# Designing a minibinder against PTS sugar transporter subunit IIA

The surface of interest on this bacterial target, PTS sugar transporter subunit IIA, spanned parts of two helices, a strand and the neighbouring loops. A 63-residue helical minibinder was mutated against it, each design being made from the running best and compared with it. All structures here, and every gain, loss or tie, were estimated by computation rather than measured.

Target sequence: MKIIDLLDPKRVVPSMQAANKRGVLEEMAAVLVSGHQEVTQANVVEVLLDRERLGSTGIGDNIAIPHGKVPQLSRMLLAFGRSVKGVDFDSMDGKPSHLFFVLLAPVNSTGLHLKALAKISRMLMSQVFRDSLMKSGGPEDILRLISEKDAEF

Starting binder sequence: MISEELKKELEEALDNDKASPEEKKFAYVLFYFYLADNPEETDPEFSRELYEKLKKVLEKRRQ

Co-folded model of the target and the binder:
């Protein structure tokens, strides 16, 4: 599975404006629902928040991977966001999160959903890759970096 | 329901002192996400133990 196939340039947010956890989910949900009338921003925010209550997806090393299952979707959607300032996302290491990969999946996609989360997590274990994403320019540069890292796995 | 084979393999990887910190973190995160995403399919005590192991791995990386 290629992670780059789940992204769209319109779902890459190189400079997020959000200042808190709910704000991040609202901002990312807005780009995720763009062009997908079967879902609403409010519904996606609710799904993402419900998942966060089970245990934060802020996994340390400046990373969060918010995710959730949305019944109305027929395929997975991924969005990337970067917060230059960082956001308190209840991360496991007590530090702000700066890199956000937000994954929405259909309800009956547990196997494929887990594979996507695994690959995203594996890519993000590379400090070089995280640093490159933090220093990158706009959406095209970010997509290139993700595509190149995706091809290694 | 998580298979017993997968559960044993993750436990062995997490307890393997020769595994790199990155390998341990990857295994913990993957398992943590799976358990949190499927709460009806797991033993709550096992989920709590895994979470505590992940916190220890993160603390060691930050020293």
């Amino acid at each position: 599975m290629k992670i780059i196939d789940l992204l769209d340039p319109k779902r890459v947010v190189p400079s997020m404006q959000a200042a808190n956890k709910r704000g991040v989910l609202e901002e990312m949900a807005a780009v995720l629902v763009s062009g997908h009338q079967e879902v609403t921003q409010a519904n996606v925010v609710e799904v993402l928040l419900d998942r966060e209550r089970l245990g934060s997806t802020g996994i340390g090393d400046n990373i969060a991977i918010p995710h959730g299952k949305v019944p109305q979707l027929s395929r997975m959607l991924l969005a990337f966001g970067r917060s230059v300032k960082g956001v308190d996302f209840d991360s496991m290491d007590g530090k702000p999160s700066h890199l956000f990969f937000v994954l929405l999946a259909p309800v009956n996609s547990t196997g494929l959903h887990l594979k996507a989360l695994a690959k995203i997590s594996r890519m993000l274990m590379s400090q070089v890759f995280r640093d490159s994403l933090m220093k990158s320019g706009g959406p095209e540069d970010i997509l290139r970096l993700i595509s190149e890292k995706d091809a290694e796995f | 329901m998580i298979s017993e084979e997968l559960k044993k393999e993750l436990e062995e990887a997490l307890d393997n002192d020769k595994a790199s910190p990155e390998e341990k973190k990857f295994a913990y995160v993957l398992f943590y996400f799976y358990l949190a995403d499927n709460p009806e399919e797991t033993d709550p005590e096992f989920s709590r133990e895994l979470y505590e192991k992940l916190k220890k791995v993160l603390e060691k990386r930050r020293q």

Mutations always refer to the binder.

## K25A/F26Y/V29Y

The starting binder had no reliable placement on the target, so its residues had no assignable contacts. K25A/F26Y/V29Y removed a charge from its second helix and introduced two tyrosines. All told, the variant was predicted to bind more weakly. It also lacked a dependable pose, leaving the loss unexplained.

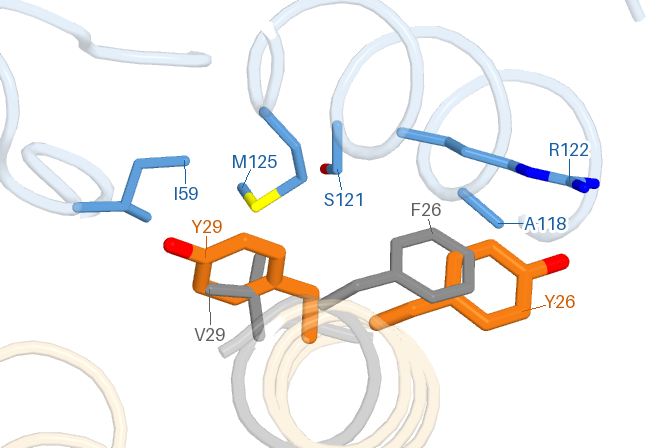
F26Y and V29Y with target I59, A118, S121, R122 and M125, showing old side chains in gray, new ones in orange and target residues in blue. Only one of the repeated predictions is pictured each time, with dashes for its possible hydrogen bonds; a bond that most other predictions lack is treated as absent in the text.

## V29I/F33L/Y34G

V29I/F33L/Y34G enlarged a valine and removed two aromatic rings from the same helix. The binder's predicted hold loosened. No trustworthy contacts emerged, though glycine's tendency to destabilize helices may have contributed.

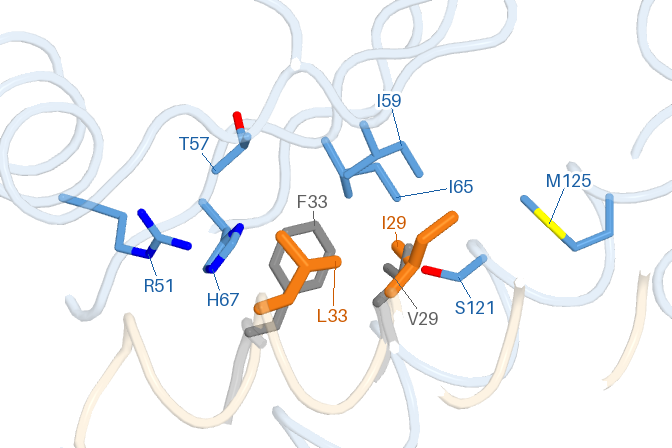
F33L and V29I with target T57, I59, I65 and H67.

## R62E

R62E reversed a charge in the binder's tail. The modelled interface was plausibly as stable as before. Its placement remained uncertain, and the start stayed the running best.

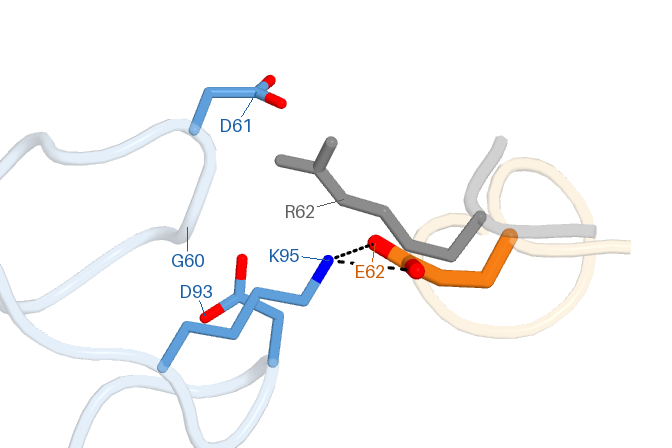
R62E with target G60, D61, D93 and K95.

## F26L/A36P/N38G/R62K

F26L/A36P/N38G/R62K changed two residues in the second helix, one in the next loop and one in the tail. The computed verdict was detrimental. Proline lacks the backbone hydrogen that a helix uses, but with four mutations and no settled pose, the cause stayed open.

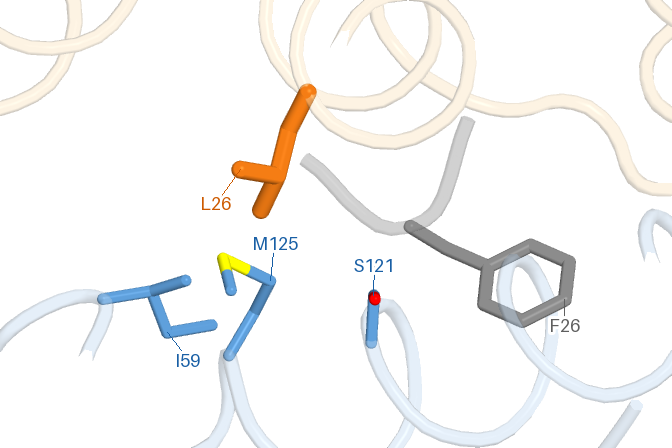
F26L with target I59, S121 and M125, the old binder laid onto the new pose.

## F33Y/D37N

F33Y/D37N added a ring hydroxyl and neutralized an acid late in the second helix. On balance, this variant was predicted to bind more weakly. It did not dock convincingly, and the two effects could not be separated.

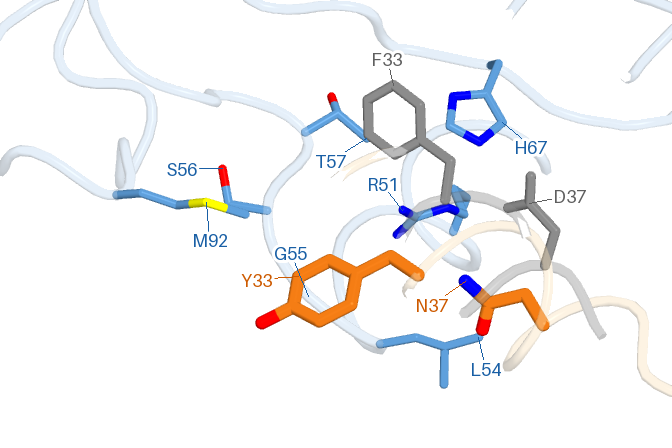
F33Y and D37N with target R51, T57 and H67.

## K25R/Y34L/A36S/N38Q

K25R/Y34L/A36S/N38Q changed four residues in and just after the second helix. The predicted hold was essentially unchanged, although contacts could now be assigned.

Binder R25 formed a salt bridge with target D61, hydrogen-bonded to the backbone of target I59 and G60, and lay against M125. Binder L34 met target L114, while binder S36 grazed target R51 and L54, and binder Q38 grazed T110. These contacts brought no clear advantage, and the start was retained.

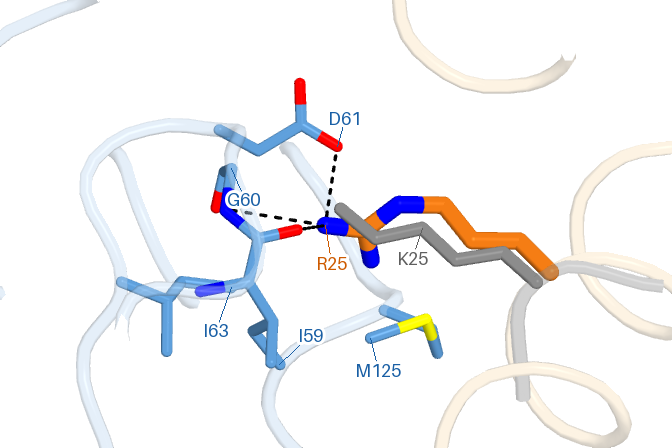
K25R with target I59, G60, D61 and M125.

## K25Q/D37E/N38G

K25Q/D37E/N38G neutralized the starting binder's lysine, lengthened an acid and made a loop more flexible. The modelled interface was plausibly less stable. There was no reliable pose to show why.

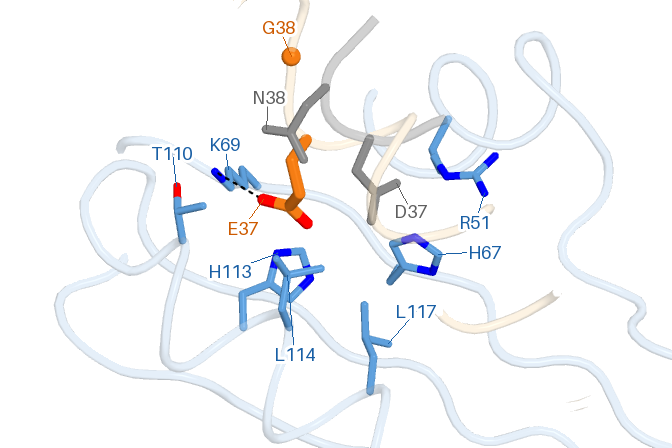
D37E and N38G with target R51, H67, T110 and L114.

## F26Y/L30E/L54D

F26Y/L30E/L54D combined a ring hydroxyl with acids in place of leucines in the second and third helices. The prediction judged it detrimental. Placement stayed uncertain, though charging two hydrophobic positions could have harmed either the fold or the interface.

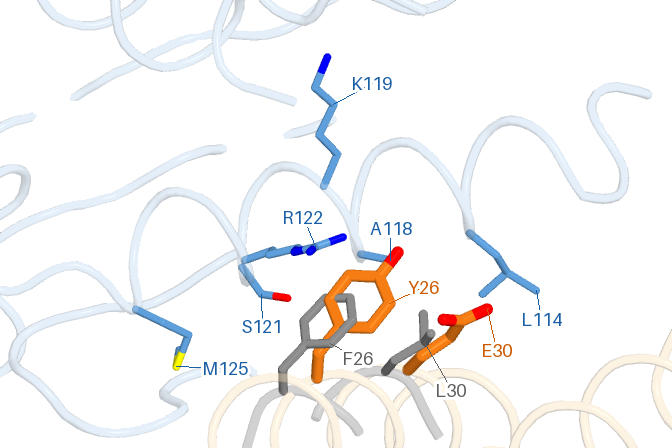
F26Y and L30E with target L114, A118, R122 and M125.

## F26Y/R62Y

F26Y/R62Y put tyrosines in the second helix and the tail. Overall, the variant was predicted to bind no differently, again without a dependable pose. This suggested that F26Y alone did not account for the earlier losses in designs containing it.

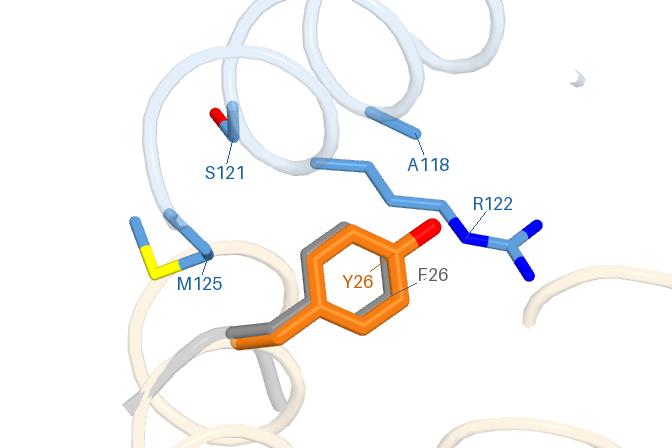
F26Y with target A118, S121, R122 and M125.

## E23D/F26W

E23D/F26W shortened an acid and enlarged an aromatic ring early in the second helix. With these mutations the predicted hold tightened, and the design became the running best.

Binder W26 rested on target S121, R122 and M125, hydrogen-bonding to S121 and the backbone of A118. Binder D23 had no persistent partner. Tryptophan's broad ring and hydrogen-bond donor may have suited this helical surface better than phenylalanine, tyrosine or leucine, although its effect was not isolated.

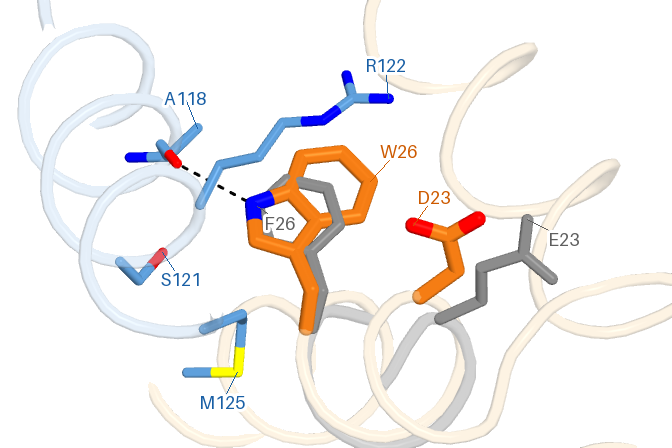
F26W and E23D with target A118, S121, R122 and M125.

## L6S/E22K

L6S/E22K replaced a first-helix leucine that lay against target L114 and a glutamate that brushed target M125. The resulting interface was plausibly less stable in the model, and the defined pose was lost. Serine may have removed useful hydrophobic cover, or lysine may have been unwelcome near the target's basic residues.

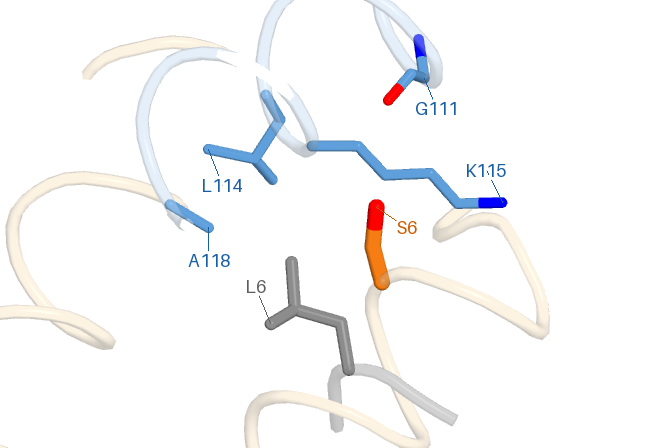
L6S with target G111, L114, K115 and A118, the variant laid onto the earlier design's pose.

## V29T/L30V/D37N

V29T/L30V/D37N altered three contacts of the running best. Binder V29 had touched target I59, and L30 had touched target L114 and A118. Binder D37 had a salt bridge to target R51 and a hydrogen bond to H67. The computed verdict was strongly beneficial, and all three mutations were carried forward.

Binder T29 and V30 kept the same partners, while N37 hydrogen-bonded to both target R51 and H67. Elsewhere, binder L58 gained target G60 and D93, and binder W26 lost its hydrogen bond to S121. Smaller or less charged side chains may have let the helix seat better, but the contacts did not explain so large a gain. D37N had also appeared in the unfavorable F33Y/D37N design, so it was no guarantee of improvement.

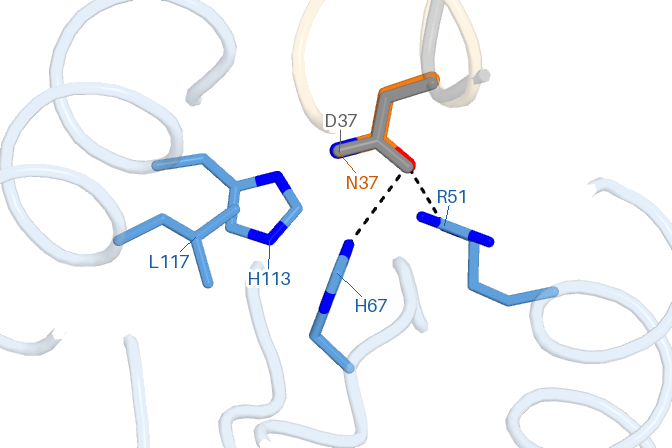
D37N with target R51, H67, H113 and L117.

## W26D/L54M/R62Q

W26D/L54M/R62Q replaced the tryptophan spanning target A118, S121, R122 and M125, a leucine against target M92, and an arginine skimming target D93 and K95. All told, the variant was predicted to bind far more weakly.

No reliable pose survived. Losing the tryptophan was the likeliest cause, since aspartate could supply neither its broad surface nor its donor, but the other mutations could have contributed.

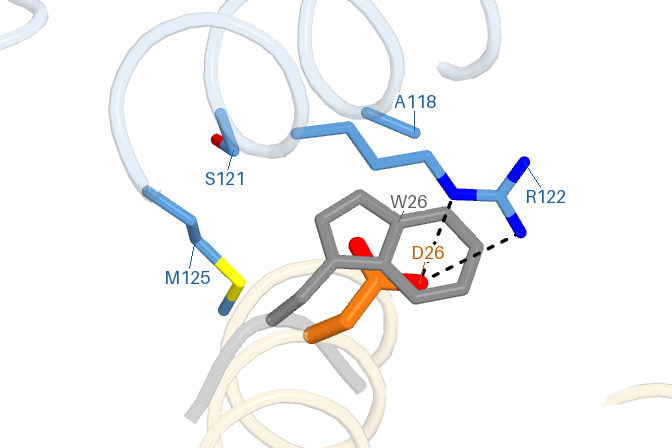
W26D with target A118, S121, R122 and M125.

## L58P

L58P replaced a third-helix leucine that touched target G60, M92 and D93. The predicted hold was about the same. Proline made no lasting contact, suggesting that this packing was dispensable. The mutation was not kept.

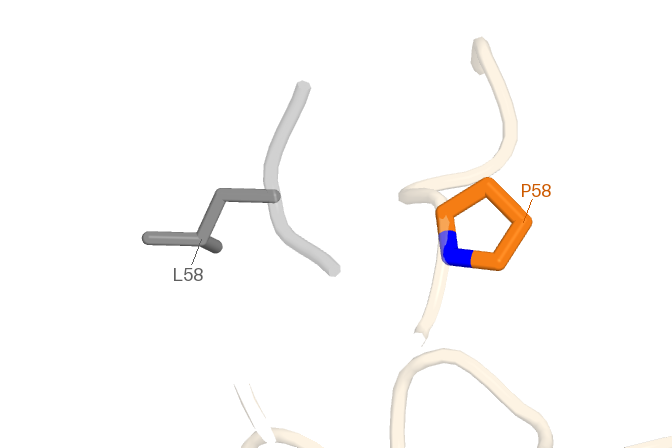
L58P, with the old binder laid onto the new pose and no target residue close enough to draw.

## L58N/R61Y

L58N/R61Y changed that leucine again, along with an arginine that paired with target D61 but sat near the like-charged target R130. The modelled interface was plausibly just as stable, and the running best stood.

Binder N58 hydrogen-bonded to the backbone of target I59 and touched D93, which binder R62 also reached. Binder Y61 found no steady partner. Removing an attraction and a repulsion together may have roughly cancelled out.

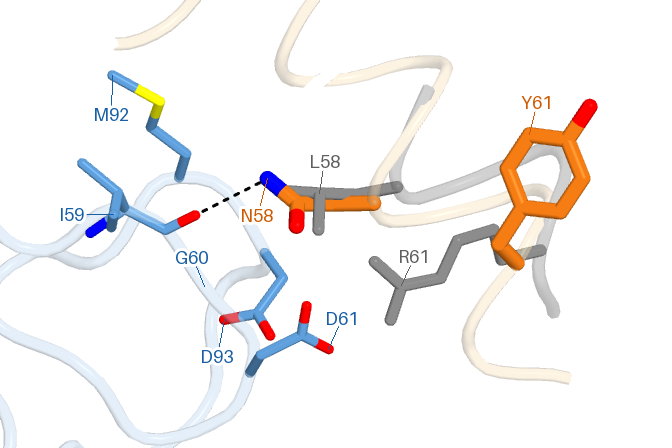
L58N and R61Y with target I59, G60, D61, M92 and D93.

## F33L

F33L replaced a ring nestled against target T57, I59, I65, H67 and L117. The prediction found it beneficial, and it became the running best.

The pose shifted. Binder L33 kept all those partners except L117, and its backbone hydrogen-bonded to target R51 and H67. Binder Y28 reached target M92, while binder Y32 gained I59 and traded a hydrogen bond to the G55 backbone for one from its own backbone to R51. Binder K25 lost its bond to the target I59 backbone, and binder V30 left L114.

The smaller side chain probably allowed a different seating of the helix. F33L had earlier been part of an unfavorable design, but with different companions and in a different background.

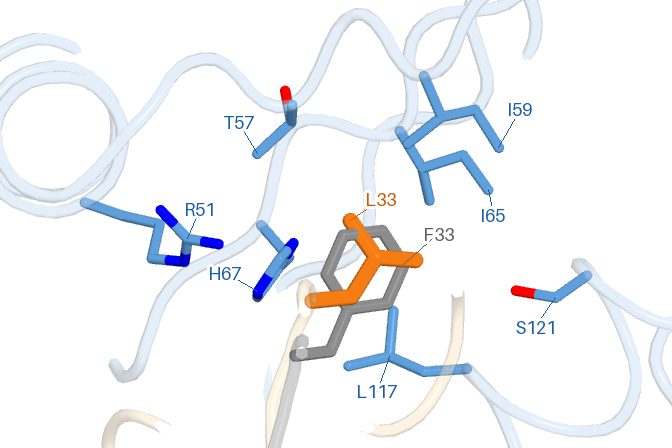
F33L with target R51, T57, I59, I65, H67 and L117.

## K8R

K8R exchanged basic residues at a first-helix position with no regular target contact. The variant was predicted to bind no differently. Arginine also stayed clear of the target, which probably explained the tie, and it was not kept.

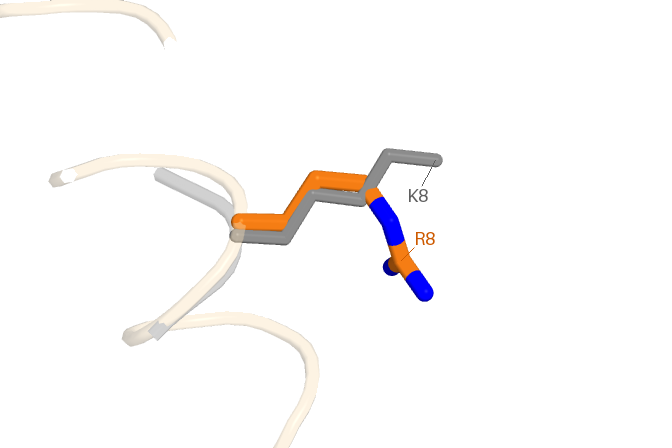
K8R, with no target residue close enough to draw.

## M1G/L6M/L33F/E45P

M1G/L6M/L33F/E45P restored the phenylalanine and changed three other sites. Binder M1 had grazed target T110 and G111, L6 had touched target L114 and A118, and E45 had no stable partner. Binder L33 had sat on target T57, I59, I65 and H67. The predicted hold tightened, giving a new running best.

Binder G1 still grazed the same residues, M6 touched target K115 and A118, and P45 stayed off the interface. Binder F33 regained target L117 but lacked the leucine's backbone bonds. Hydrogen bonds returned from binder K25, Y32 and N37 to the target's I59 backbone, G55 backbone and R51, respectively. Binder Y32 gave up its bond to R51 and its packing on S56 and I59.

Since F33L alone had helped, the gain could not simply be credited to its reversal. Methionine's reach or a loop stiffened by proline may have mattered, but neither was tested alone.

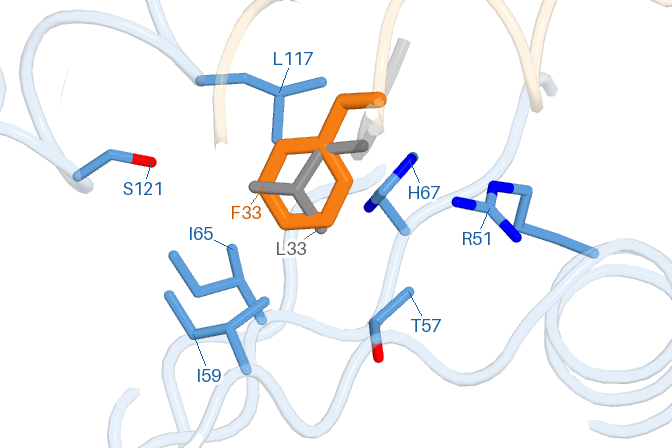
L33F with target R51, T57, I59, I65, H67 and L117.

## What the predictions favored

That last design was the best overall, with a confidently modelled interface and far stronger predicted binding than the start. It carried M1G/L6M/E23D/F26W/V29T/L30V/D37N/E45P.

Final binder sequence: GISEEMKKELEEALDNDKASPEDKKWAYTVFYFYLANNPEETDPPFSRELYEKLKKVLEKRRQ

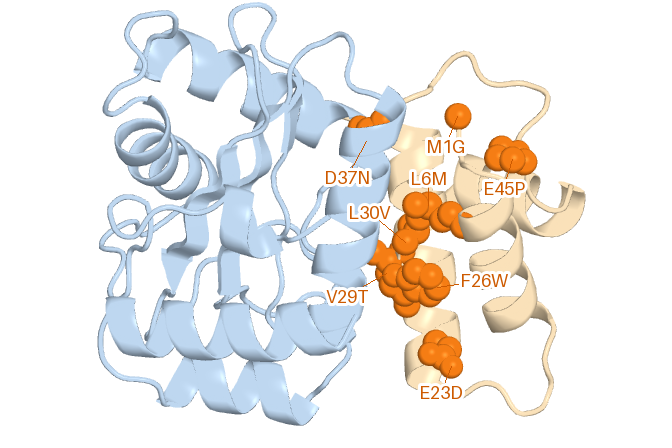
The whole final complex, with the target pale blue, the binder pale orange and side chains that differ from the start as orange spheres.

The binder's second helix carried most of the interface. The predictions favored tryptophan at binder position 26, covering target S121, R122 and M125 and bonding to the A118 backbone. At binder 33 they accepted phenylalanine or leucine against target T57, I59, I65 and H67, depending on context. Compact residues at binder 29 and 30, facing target I59 and A118, were favored together with asparagine at 37, bonding to target R51 and H67.

Around that core, binder I2 and Y34 covered target L114, M6 covered K115 and A118, and Y32 bonded to the backbone of G55 and S56. Binder D23, K25 and R61 formed salt bridges with target R122, D61 and D90, while binder Q63 bonded to target R53 and D90. None of these was tested alone, and R61 had been replaced without net cost in one design. Binder positions 8, 58 and 62 appeared tolerant.

The predictions disfavored designs that put acids at binder 26 or 30, serine at 6 with lysine at 22, or glycine or proline within the second helix, although each came with other mutations. They favored an intact helix with hydrophobic side chains fitted to the target and hydrogen-bonding groups alongside them.